# Substitutions in a nanobody against ribosomal protein bS18-alanine N-acetyltransferase

The target was [ribosomal protein bS18]-alanine N-acetyltransferase from Pseudomonadota.

Target sequence: MTDLFKVLPMTAAHLDEVVRIEALSFYEPWSSASVESSLNKDGCFVAVDSSDTVVGYLIFSYIFDEGELLRIAVHPLHKRKGIASLLIRQMLNEAKARNIKHWFLEVRASNSPAIRIYEKFGFTVMGRRKSYYKGPHGKEDAITMHLNGS

Starting nanobody, numbered sequentially along the chain: QVQLQESGGGLVQAGGSLRLSCAASERSITRYVIGWFRQGPGKEREFAAAIVGPRARTYYADSVKGRFTISRDNDKNTVYLQMNSLKPDDTAVYYCAASTSRDPSLVYIVGAYNYWGQGTQVTVSS

Computed backbone of the complex, before any changes:
């Protein structure tokens, strides 16, 4: 059952694994409290393997007809297995039930793999925010992207 | 629970300008409707302006349209109300408020806002 993944709603039982992946994935990881707060406010999903181990997650917010991808990460040992795409597809599927007509995100300008994935789903660049992201080697620009419709 | 803190109020002559700030305790304030309400002496709290969502869609009361501009700086987690061409009738305590309501028709409705700042006094003299 290797390479079989499914996407589930995130619950409190997933928090420790999500926080672990946060720490592996981001220079400035969200705290456990921040992730937990999102469970009650935001759209939160995990990707799990056949053993129900969390291998990735996605958090989005929405208001009126606008959605925003807030966080997405895949465990480093499971990258390039289509997990990010499964998570994004689940987020976009929420659009019908929630009347979301526009999606927004921000991504490091240097993160070409992520940008290519977003473009495959139909996201287009809408702007650039100079020196937006902190990193171990100084600040980096953000690319802002938009998807119109489903 | 988001916490809101207003600043920038004061005394100004008619025709003048002030800029109010509303600092929020949570990052990513684009998930809220952030509104400004005001309460003049002896009056009920009334809607002035709101900003919502990643596109920063804006809403204004007719009484302030064209004179007030609401804006947002997501990096500073702050919403601003630029008030120009002030009139004595604009004298009020101005409150910043936040709502998680997903119904656009409730943007104007004071009861739909769950989180409130303490208010900042604006006084416009003749």
């Amino acid at each position: 059952m290797t390479d079989l993944f499914k996407v589930l709603p995130m619950t409190a039982a997933h928090l420790d694994e999500v926080v672990r992946i946060e720490a592996l994935s981001f220079y400035e990881p969200w705290s456990s409290a921040s992730v937990e707060s999102s469970l009650n406010k935001d759209g939160c999903f995990v990707a799990v393997d056949s053993s129900d181990t969390v291998v990735g997650y996605l958090i989005f917010s929405y208001i009126f007809d606008e959605g925003e991808l807030l966080r997405i990460a895949v465990h480093p040992l499971h990258k390039r297995k289509g997990i990010a795409s499964l998570l994004i597809r689940q987020m976009l599927n929420e659009a019908k039930a929630r009347n979301i007509k526009h999606w927004f995100l921000e991504v490091r300008a240097s993160n070409s793999p992520a940008i290519r994935i977003y473009e495959k789903f139909g996201f287009t660049v809408m702007g650039r925010r100079k020196s937006y992201y902190k990193g171990p080697h100084g600040k980096e620009d953000a690319i802002t992207m938009h998807l119109n419709g489903s | 629970q988001v916490q809101l803190q207003e600043s920038g109020g004061g005394l100004v002559q008619a025709g003048g300008s002030l800029r109010l700030s509303c600092a929020a305790s949570e990052r990513s304030i684009t998930r809220y409707v952030i509104g400004w309400f005001r309460q003049g002496p002896g009056k009920e709290r009334e809607f002035a302006a709101a900003i919502v969502g990643p596109r920063a869609r804006t809403y204004y009361a007719d009484s302030v349209k064209g004179r007030f501009t609401i804006s947002r700086d997501n990096d500073k987690n702050t919403v601003y109300l630029q008030m120009n061409s002030l009139k004595p009738d604009d004298t009020a305590v101005y409150y910043c408020a936040a709502s998680t309501s997903r119904d656009p028709s409730l943007v104007y409705i004071v009861g739909a806002y769950n989180y409130w700042g303490q208010g900042t006094q604006v006084t416009v003299s003749s």

All structures and binding effects described here were predicted by computation, and none was measured in an experiment.

## Lysine in place of Arg31, asparagine in place of Arg57

In the starting nanobody, Arg31 of CDR1 formed a salt bridge with target Asp42 and lay near the like charge of target Lys41. Arg57 of CDR2 paired with target Asp65. Incorporating lysine at 31 and asparagine at 57 was predicted to reduce affinity.

Both salt bridges disappeared, while Lys31 stayed near target Lys41 and Asn57 only grazed target Glu66. The variant probably gave up attraction without relieving repulsion. The starting design remained the parent.

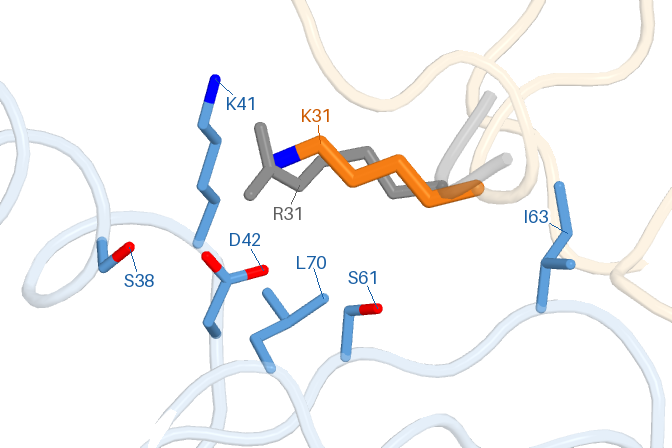
Lysine (orange) in place of Arg31 (gray), with target residues including Lys41 and Asp42 in blue. The close-ups each come from a single predicted structure, whose polar contacts are dashed; the description keeps to bonds found in a majority of the models.

## Isoleucine in place of Thr30, aspartate in place of Pro54

Thr30 of CDR1 hydrogen-bonded to target Glu68, and Pro54 of CDR2 rested against target Glu66, Glu68 and Phe104. With isoleucine and aspartate at these positions, predicted binding suffered greatly.

No reliable complex emerged, and the parent was kept. Isoleucine could not supply threonine's hydroxyl, and aspartate would have brought negative charge toward the glutamates, so either might have been responsible.

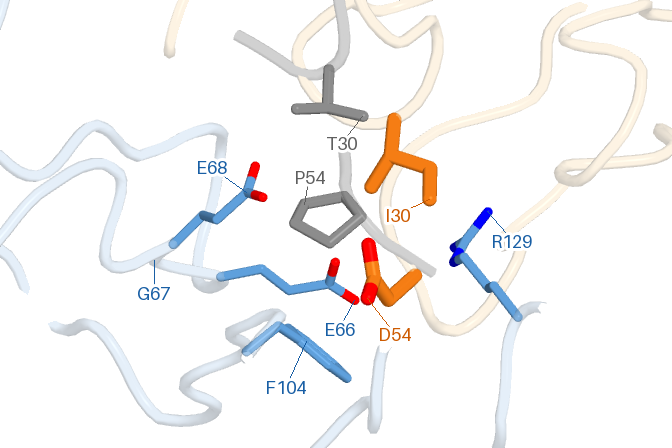
Aspartate in place of Pro54 and isoleucine in place of Thr30, with target Glu66, Glu68 and Phe104.

## Glutamine in place of Arg55, isoleucine in place of Thr100

Arg55 of CDR2 formed salt bridges with target Asp65 and Glu66, made a backbone hydrogen bond to Glu66, and lay against Glu66, His102 and Phe104. Thr100 of CDR3 just brushed target Ile63. The computed effect of the pair on binding was roughly neutral.

Gln55 lost the salt bridges but still hydrogen-bonded to target Glu66 and touched Phe104, while Ile100 made no lasting contact. The retained interactions may have mattered more than the charge. Neither substitution was carried forward.

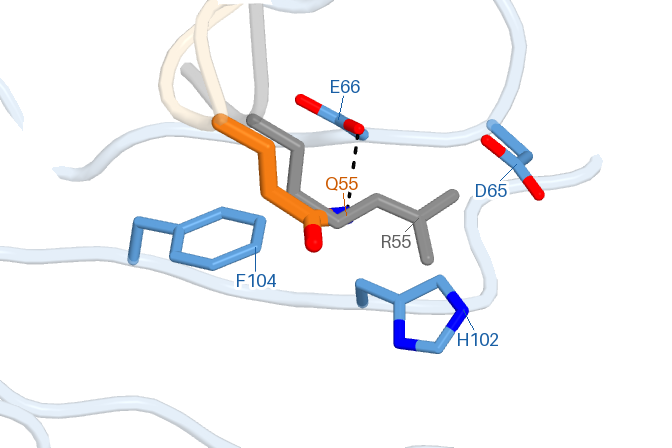
Glutamine in place of Arg55, with target Asp65, Glu66, His102 and Phe104.

## Methionine in place of Tyr59, leucine in place of Pro104

Tyr59 of CDR2 and Pro104 of CDR3 both leaned on target Phe64. Incorporating methionine and leucine was predicted to reduce affinity sharply.

The nanobody could not be placed with confidence, and the parent stood. Both new residues were hydrophobic, which suggested that shape or loop conformation also mattered around target Phe64.

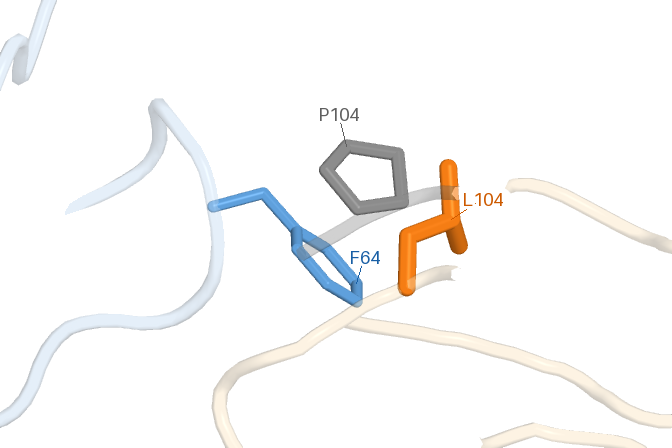
Leucine in place of Pro104, with target Phe64.

## Methionine in place of Pro54

The parent's Pro54 sat against target Glu66, Glu68 and Phe104. With methionine as the sole substitution, modelled binding improved.

Met54 kept the contact with target Phe104 and made a backbone hydrogen bond to Glu66. Proline lacks a backbone NH, so gaining one was a plausible benefit. Elsewhere, binder Arg102 gained a salt bridge with target Asp42, and binder Arg31 left target Lys41 and touched Leu70. The links from binder Glu26 to target Lys41 and from binder Thr30 to target Glu68 were lost. This variant became the parent.

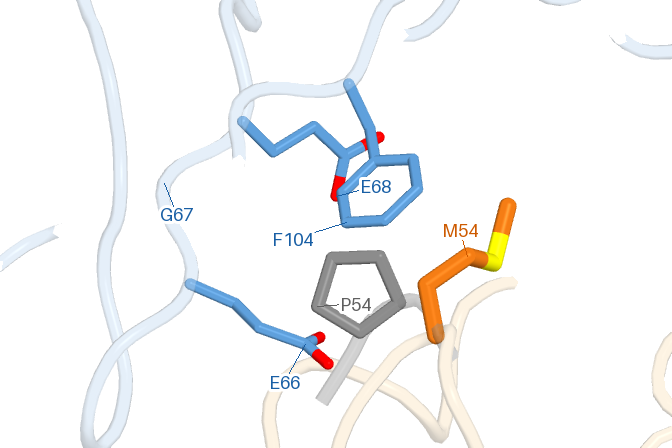
Methionine in place of Pro54, with target Glu66, Glu68 and Phe104.

## Proline in place of Gly53, lysine in place of Arg55

Gly53 of CDR2 lightly touched target Glu66. Binder Arg55 held its earlier contacts and now also hydrogen-bonded to target His102. The prediction for proline and lysine together was strongly unfavorable.

There was no dependable structure to inspect. Proline may have distorted the loop, or lysine may have failed to reproduce arginine's hydrogen bonds. The parent was unchanged.

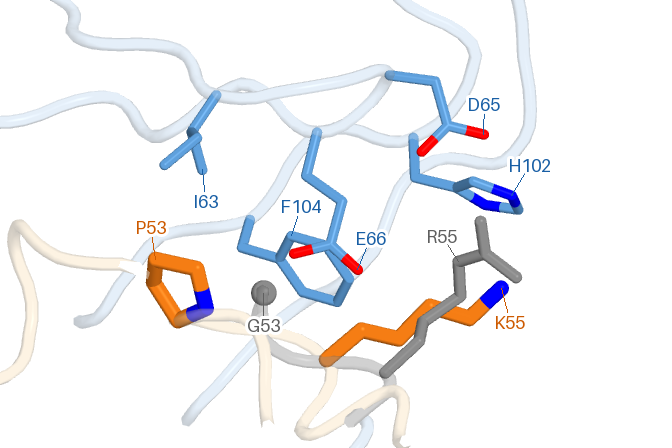
Lysine in place of Arg55 and proline in place of Gly53, with target Asp65, Glu66, His102 and Phe104.

## Tyrosine in place of Thr30, aspartate in place of Leu106

Binder Thr30 now only skimmed target Ile63 and Glu68, and Leu106 of CDR3 had no stable contact. Incorporating tyrosine and aspartate was predicted to boost affinity.

Tyr30 lay against target Glu68 and hydrogen-bonded to it and to Glu106, and binder Arg27 gained a hydrogen bond to the backbone of target Tyr132. Asp106 found no steady partner. Tyrosine's longer reach was the likelier explanation, although it was not tested alone. Both substitutions entered the parent.

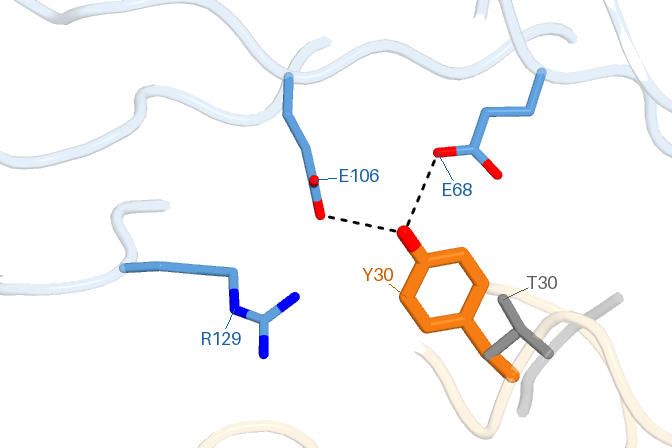
Tyrosine in place of Thr30, with target Glu68, Glu106 and Arg129.

## Aspartate in place of Tyr30, valine in place of Tyr32

In CDR1, Tyr30 bonded to target Glu68 and Glu106, while Tyr32 scarcely reached target Ile63. With aspartate and valine there, computed binding suffered badly.

Asp30 formed a salt bridge with target Arg129 but sat close to both glutamates, and repulsion probably outweighed the gain. Val32 remained marginal, and framework Asn74 lost its backbone hydrogen bond to target Arg129. The variant was dropped.

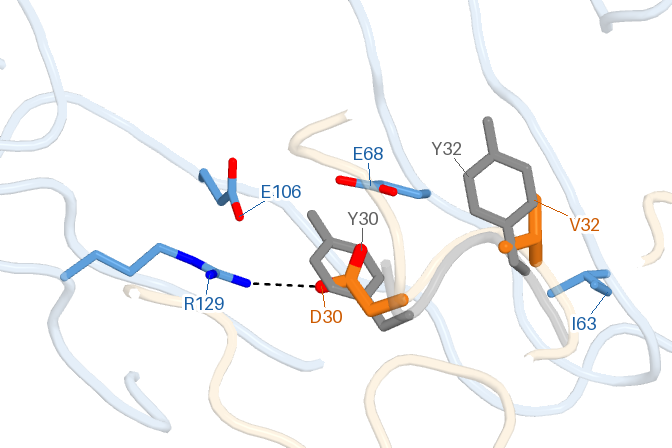
Aspartate in place of Tyr30 and valine in place of Tyr32, with target Ile63, Glu68, Glu106 and Arg129.

## Arginine in place of Gly53

Binder Gly53 made only glancing contact with target Glu66. Arginine here was predicted to be highly unfavorable.

No trustworthy binding mode was found, and the parent was retained. Despite the nearby negative charge, the position probably lacked room for arginine or needed glycine's backbone freedom.

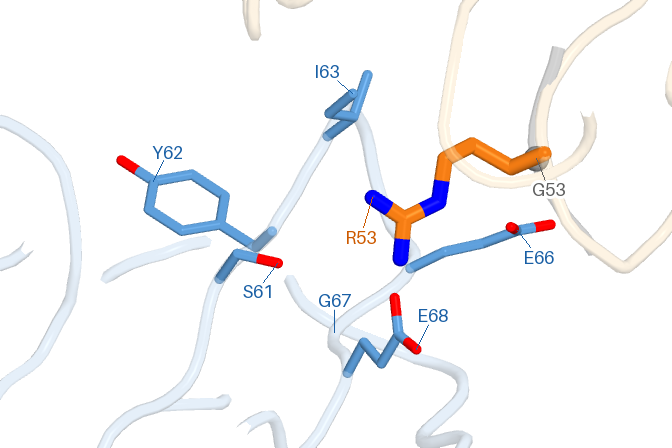
Arginine in place of Gly53, with target Ile63, Glu66 and Glu68.

## Arginine in place of Tyr30, histidine in place of Arg31

Binder Tyr30 hydrogen-bonded to target Glu68 and Glu106, and binder Arg31 by now formed a salt bridge with Glu68. Incorporating arginine at 30 and histidine at 31 lowered the predicted affinity.

Arg30 paired with both glutamates but approached the like charge of target Arg129. His31 hydrogen-bonded to target Ser61 and Glu68. Although binder Glu26 and Arg55 gained salt bridges, binder Arg27 lost its hold on target Tyr132, and binder Asn74 its bond to target Arg129. Disturbing that region may have cost more than the new pairs returned. The parent stayed.

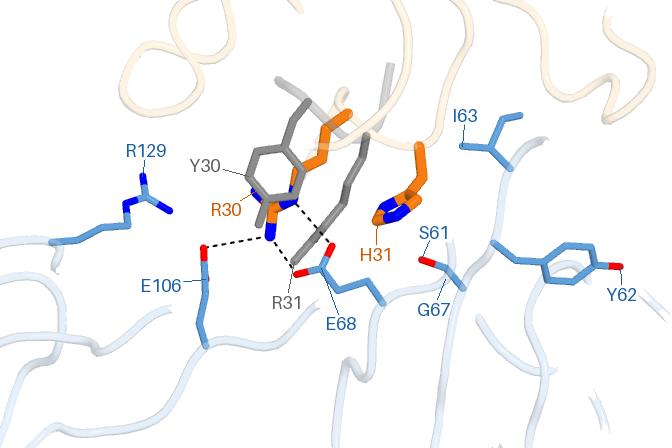
Histidine in place of Arg31 and arginine in place of Tyr30, with target Ser61, Glu68, Glu106 and Arg129.

## Asparagine in place of Gly53

Binder Gly53 lay just within reach of target Glu66. With asparagine there, modelled binding suffered.

Asn53 rested on target Glu66 and hydrogen-bonded to the backbone of Ile63. However, hydrogen bonds from binder Arg27 to target Tyr132 and from binder Arg102 to target Tyr62 were lost. Accommodating a side chain may have shifted the other loops, and glycine was kept.

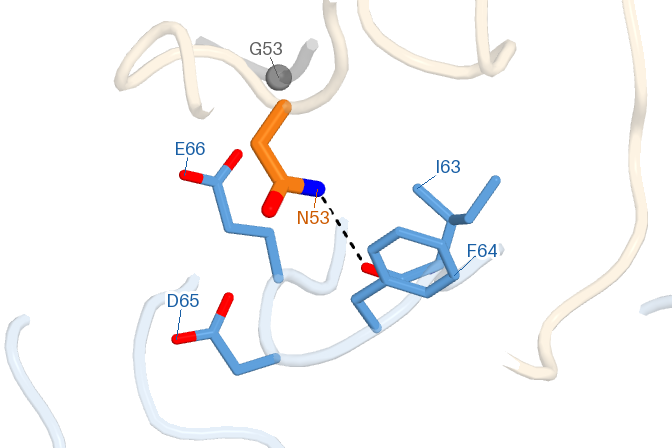
Asparagine in place of Gly53, with target Ile63, Phe64, Asp65 and Glu66.

## Glutamine in place of Arg102

Arg102 of CDR3 paired with target Asp42, hydrogen-bonded to the backbones of Lys41 and Tyr62, and both touched and bonded to the Tyr62 side chain. The computed effect of glutamine was unfavorable.

Gln102 bonded to the backbones of target Tyr62 and Phe64 and lay against Tyr62 and Ile63, but no longer engaged Lys41 or Asp42. Arginine's length and charge were probably missed. The parent was not replaced.

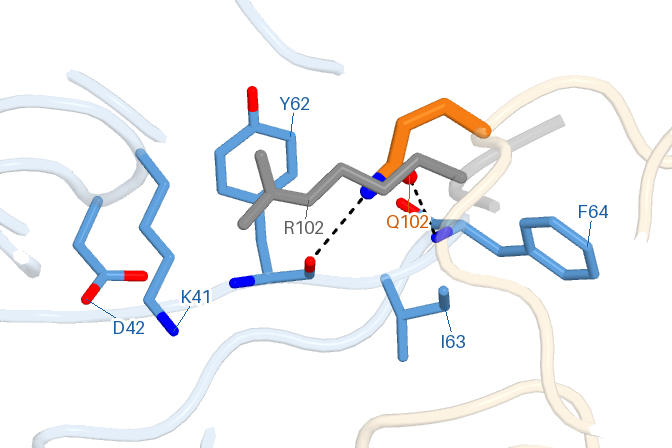
Glutamine in place of Arg102, with target Lys41, Asp42, Tyr62, Ile63 and Phe64.

## Arginine in place of Ser28, histidine in place of Tyr30

Ser28 of CDR1 grazed target Tyr132, and binder Tyr30 engaged target Glu68 and Glu106. Incorporating arginine and histidine left predicted affinity about the same.

Arg28 only brushed target Glu106 and Tyr132. His30 kept the packing and hydrogen bond with target Glu68, which suggested that the bond to Glu106 was dispensable. The parent kept Ser28 and Tyr30.

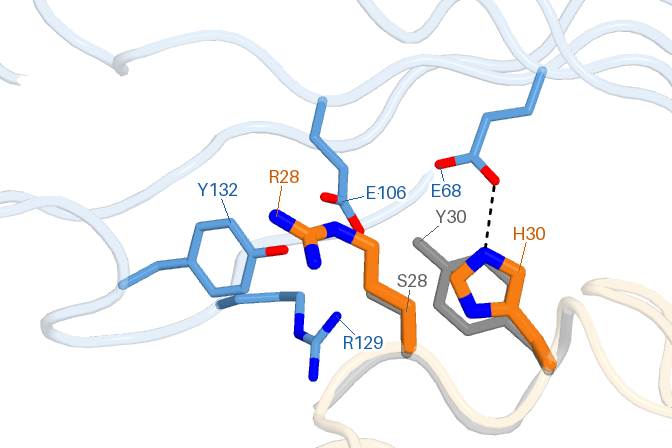
Histidine in place of Tyr30 and arginine in place of Ser28, with target Glu68, Glu106, Arg129 and Tyr132.

## Tryptophan in place of Arg102

Binder Arg102 held its polar network with target Lys41, Asp42 and Tyr62. With tryptophan instead, predicted binding suffered severely.

Trp102 lay against target Tyr62 and made a backbone-to-backbone hydrogen bond with Phe64, but arginine's polar contacts were gone. Aromatic bulk apparently could not replace them, and the variant was discarded.

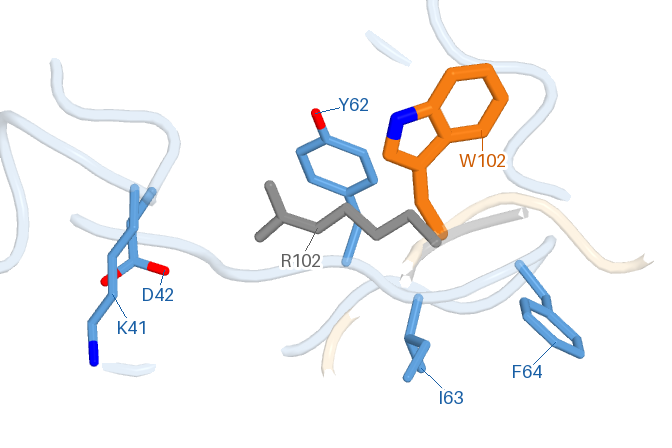
Tryptophan in place of Arg102, with target Lys41, Asp42, Tyr62 and Phe64.

## Histidine in place of Tyr30, glutamate in place of Pro104

Binder Tyr30 bonded to target Glu68 and Glu106, and binder Pro104 rested on target Phe64. The prediction for histidine and glutamate together was favorable.

His30 again touched and hydrogen-bonded to target Glu68. Glu104 maintained the contact with target Phe64, while binder Tyr59 lost its own. Histidine had appeared in a neutral pair, which hinted at a benefit from glutamate, but no variant isolated it and the contacts did not explain the gain. Both substitutions were kept.

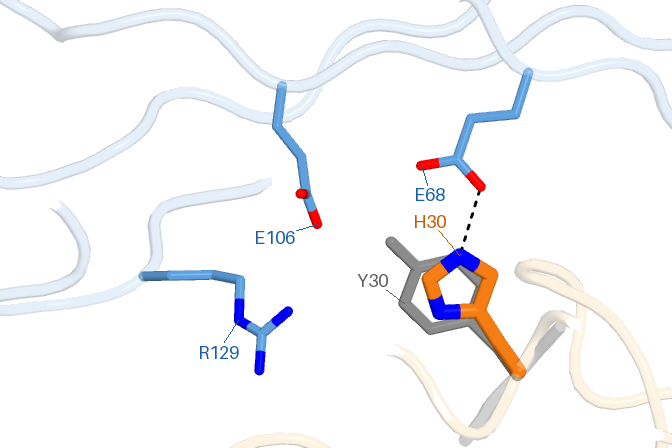
Histidine in place of Tyr30, with target Glu68, Glu106 and Arg129.

## The resulting design and what the target favored

The best design carried histidine in place of Thr30, methionine in place of Pro54, glutamate in place of Pro104 and aspartate in place of Leu106. It was predicted to bind far better than the starting nanobody, with a confidently modelled interface.

Final sequence: QVQLQESGGGLVQAGGSLRLSCAASERSIHRYVIGWFRQGPGKEREFAAAIVGMRARTYYADSVKGRFTISRDNDKNTVYLQMNSLKPDDTAVYYCAASTSRDESDVYIVGAYNYWGQGTQVTVSS

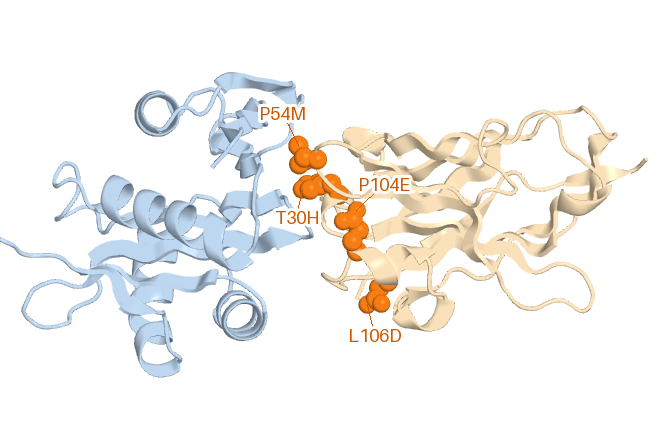
The final complex, with the target in pale blue, the binder in pale orange and the side chains that differ from the start as orange spheres.

The predictions favored hydrogen-bond donors facing the target's acidic strand residues. At binder position 30, a polar ring, histidine or tyrosine, suited target Glu68, which also paired with binder Arg31. In CDR2 they favored glycine at 53, followed by methionine, whose backbone bonded to target Glu66 while its side chain covered Phe104 and Met126. Binder Arg55 also engaged target Glu66, though glutamine was tolerated in one pair. In CDR3, arginine at 102 outperformed glutamine and tryptophan, probably because it reached target Lys41, Asp42 and Tyr62 together.

Binder Val33, Val52, Glu104 and Val107 surrounded target Phe64. Further support came from binder Arg57 at target Asp65, binder Arg27 at target Tyr132, and framework Asn74 and Asp75 at target Arg129.

The predictions argued most directly against enlarging binder Gly53 or replacing Arg102. Paired substitutions also cautioned against aspartate, arginine or isoleucine at 30, aspartate at 54, giving up Arg31 and Arg57 together, and combining methionine at 59 with leucine at 104. A new salt bridge or hydrogen bond was often not enough to improve predicted binding when it came with a nearby like charge or the loss of contacts elsewhere.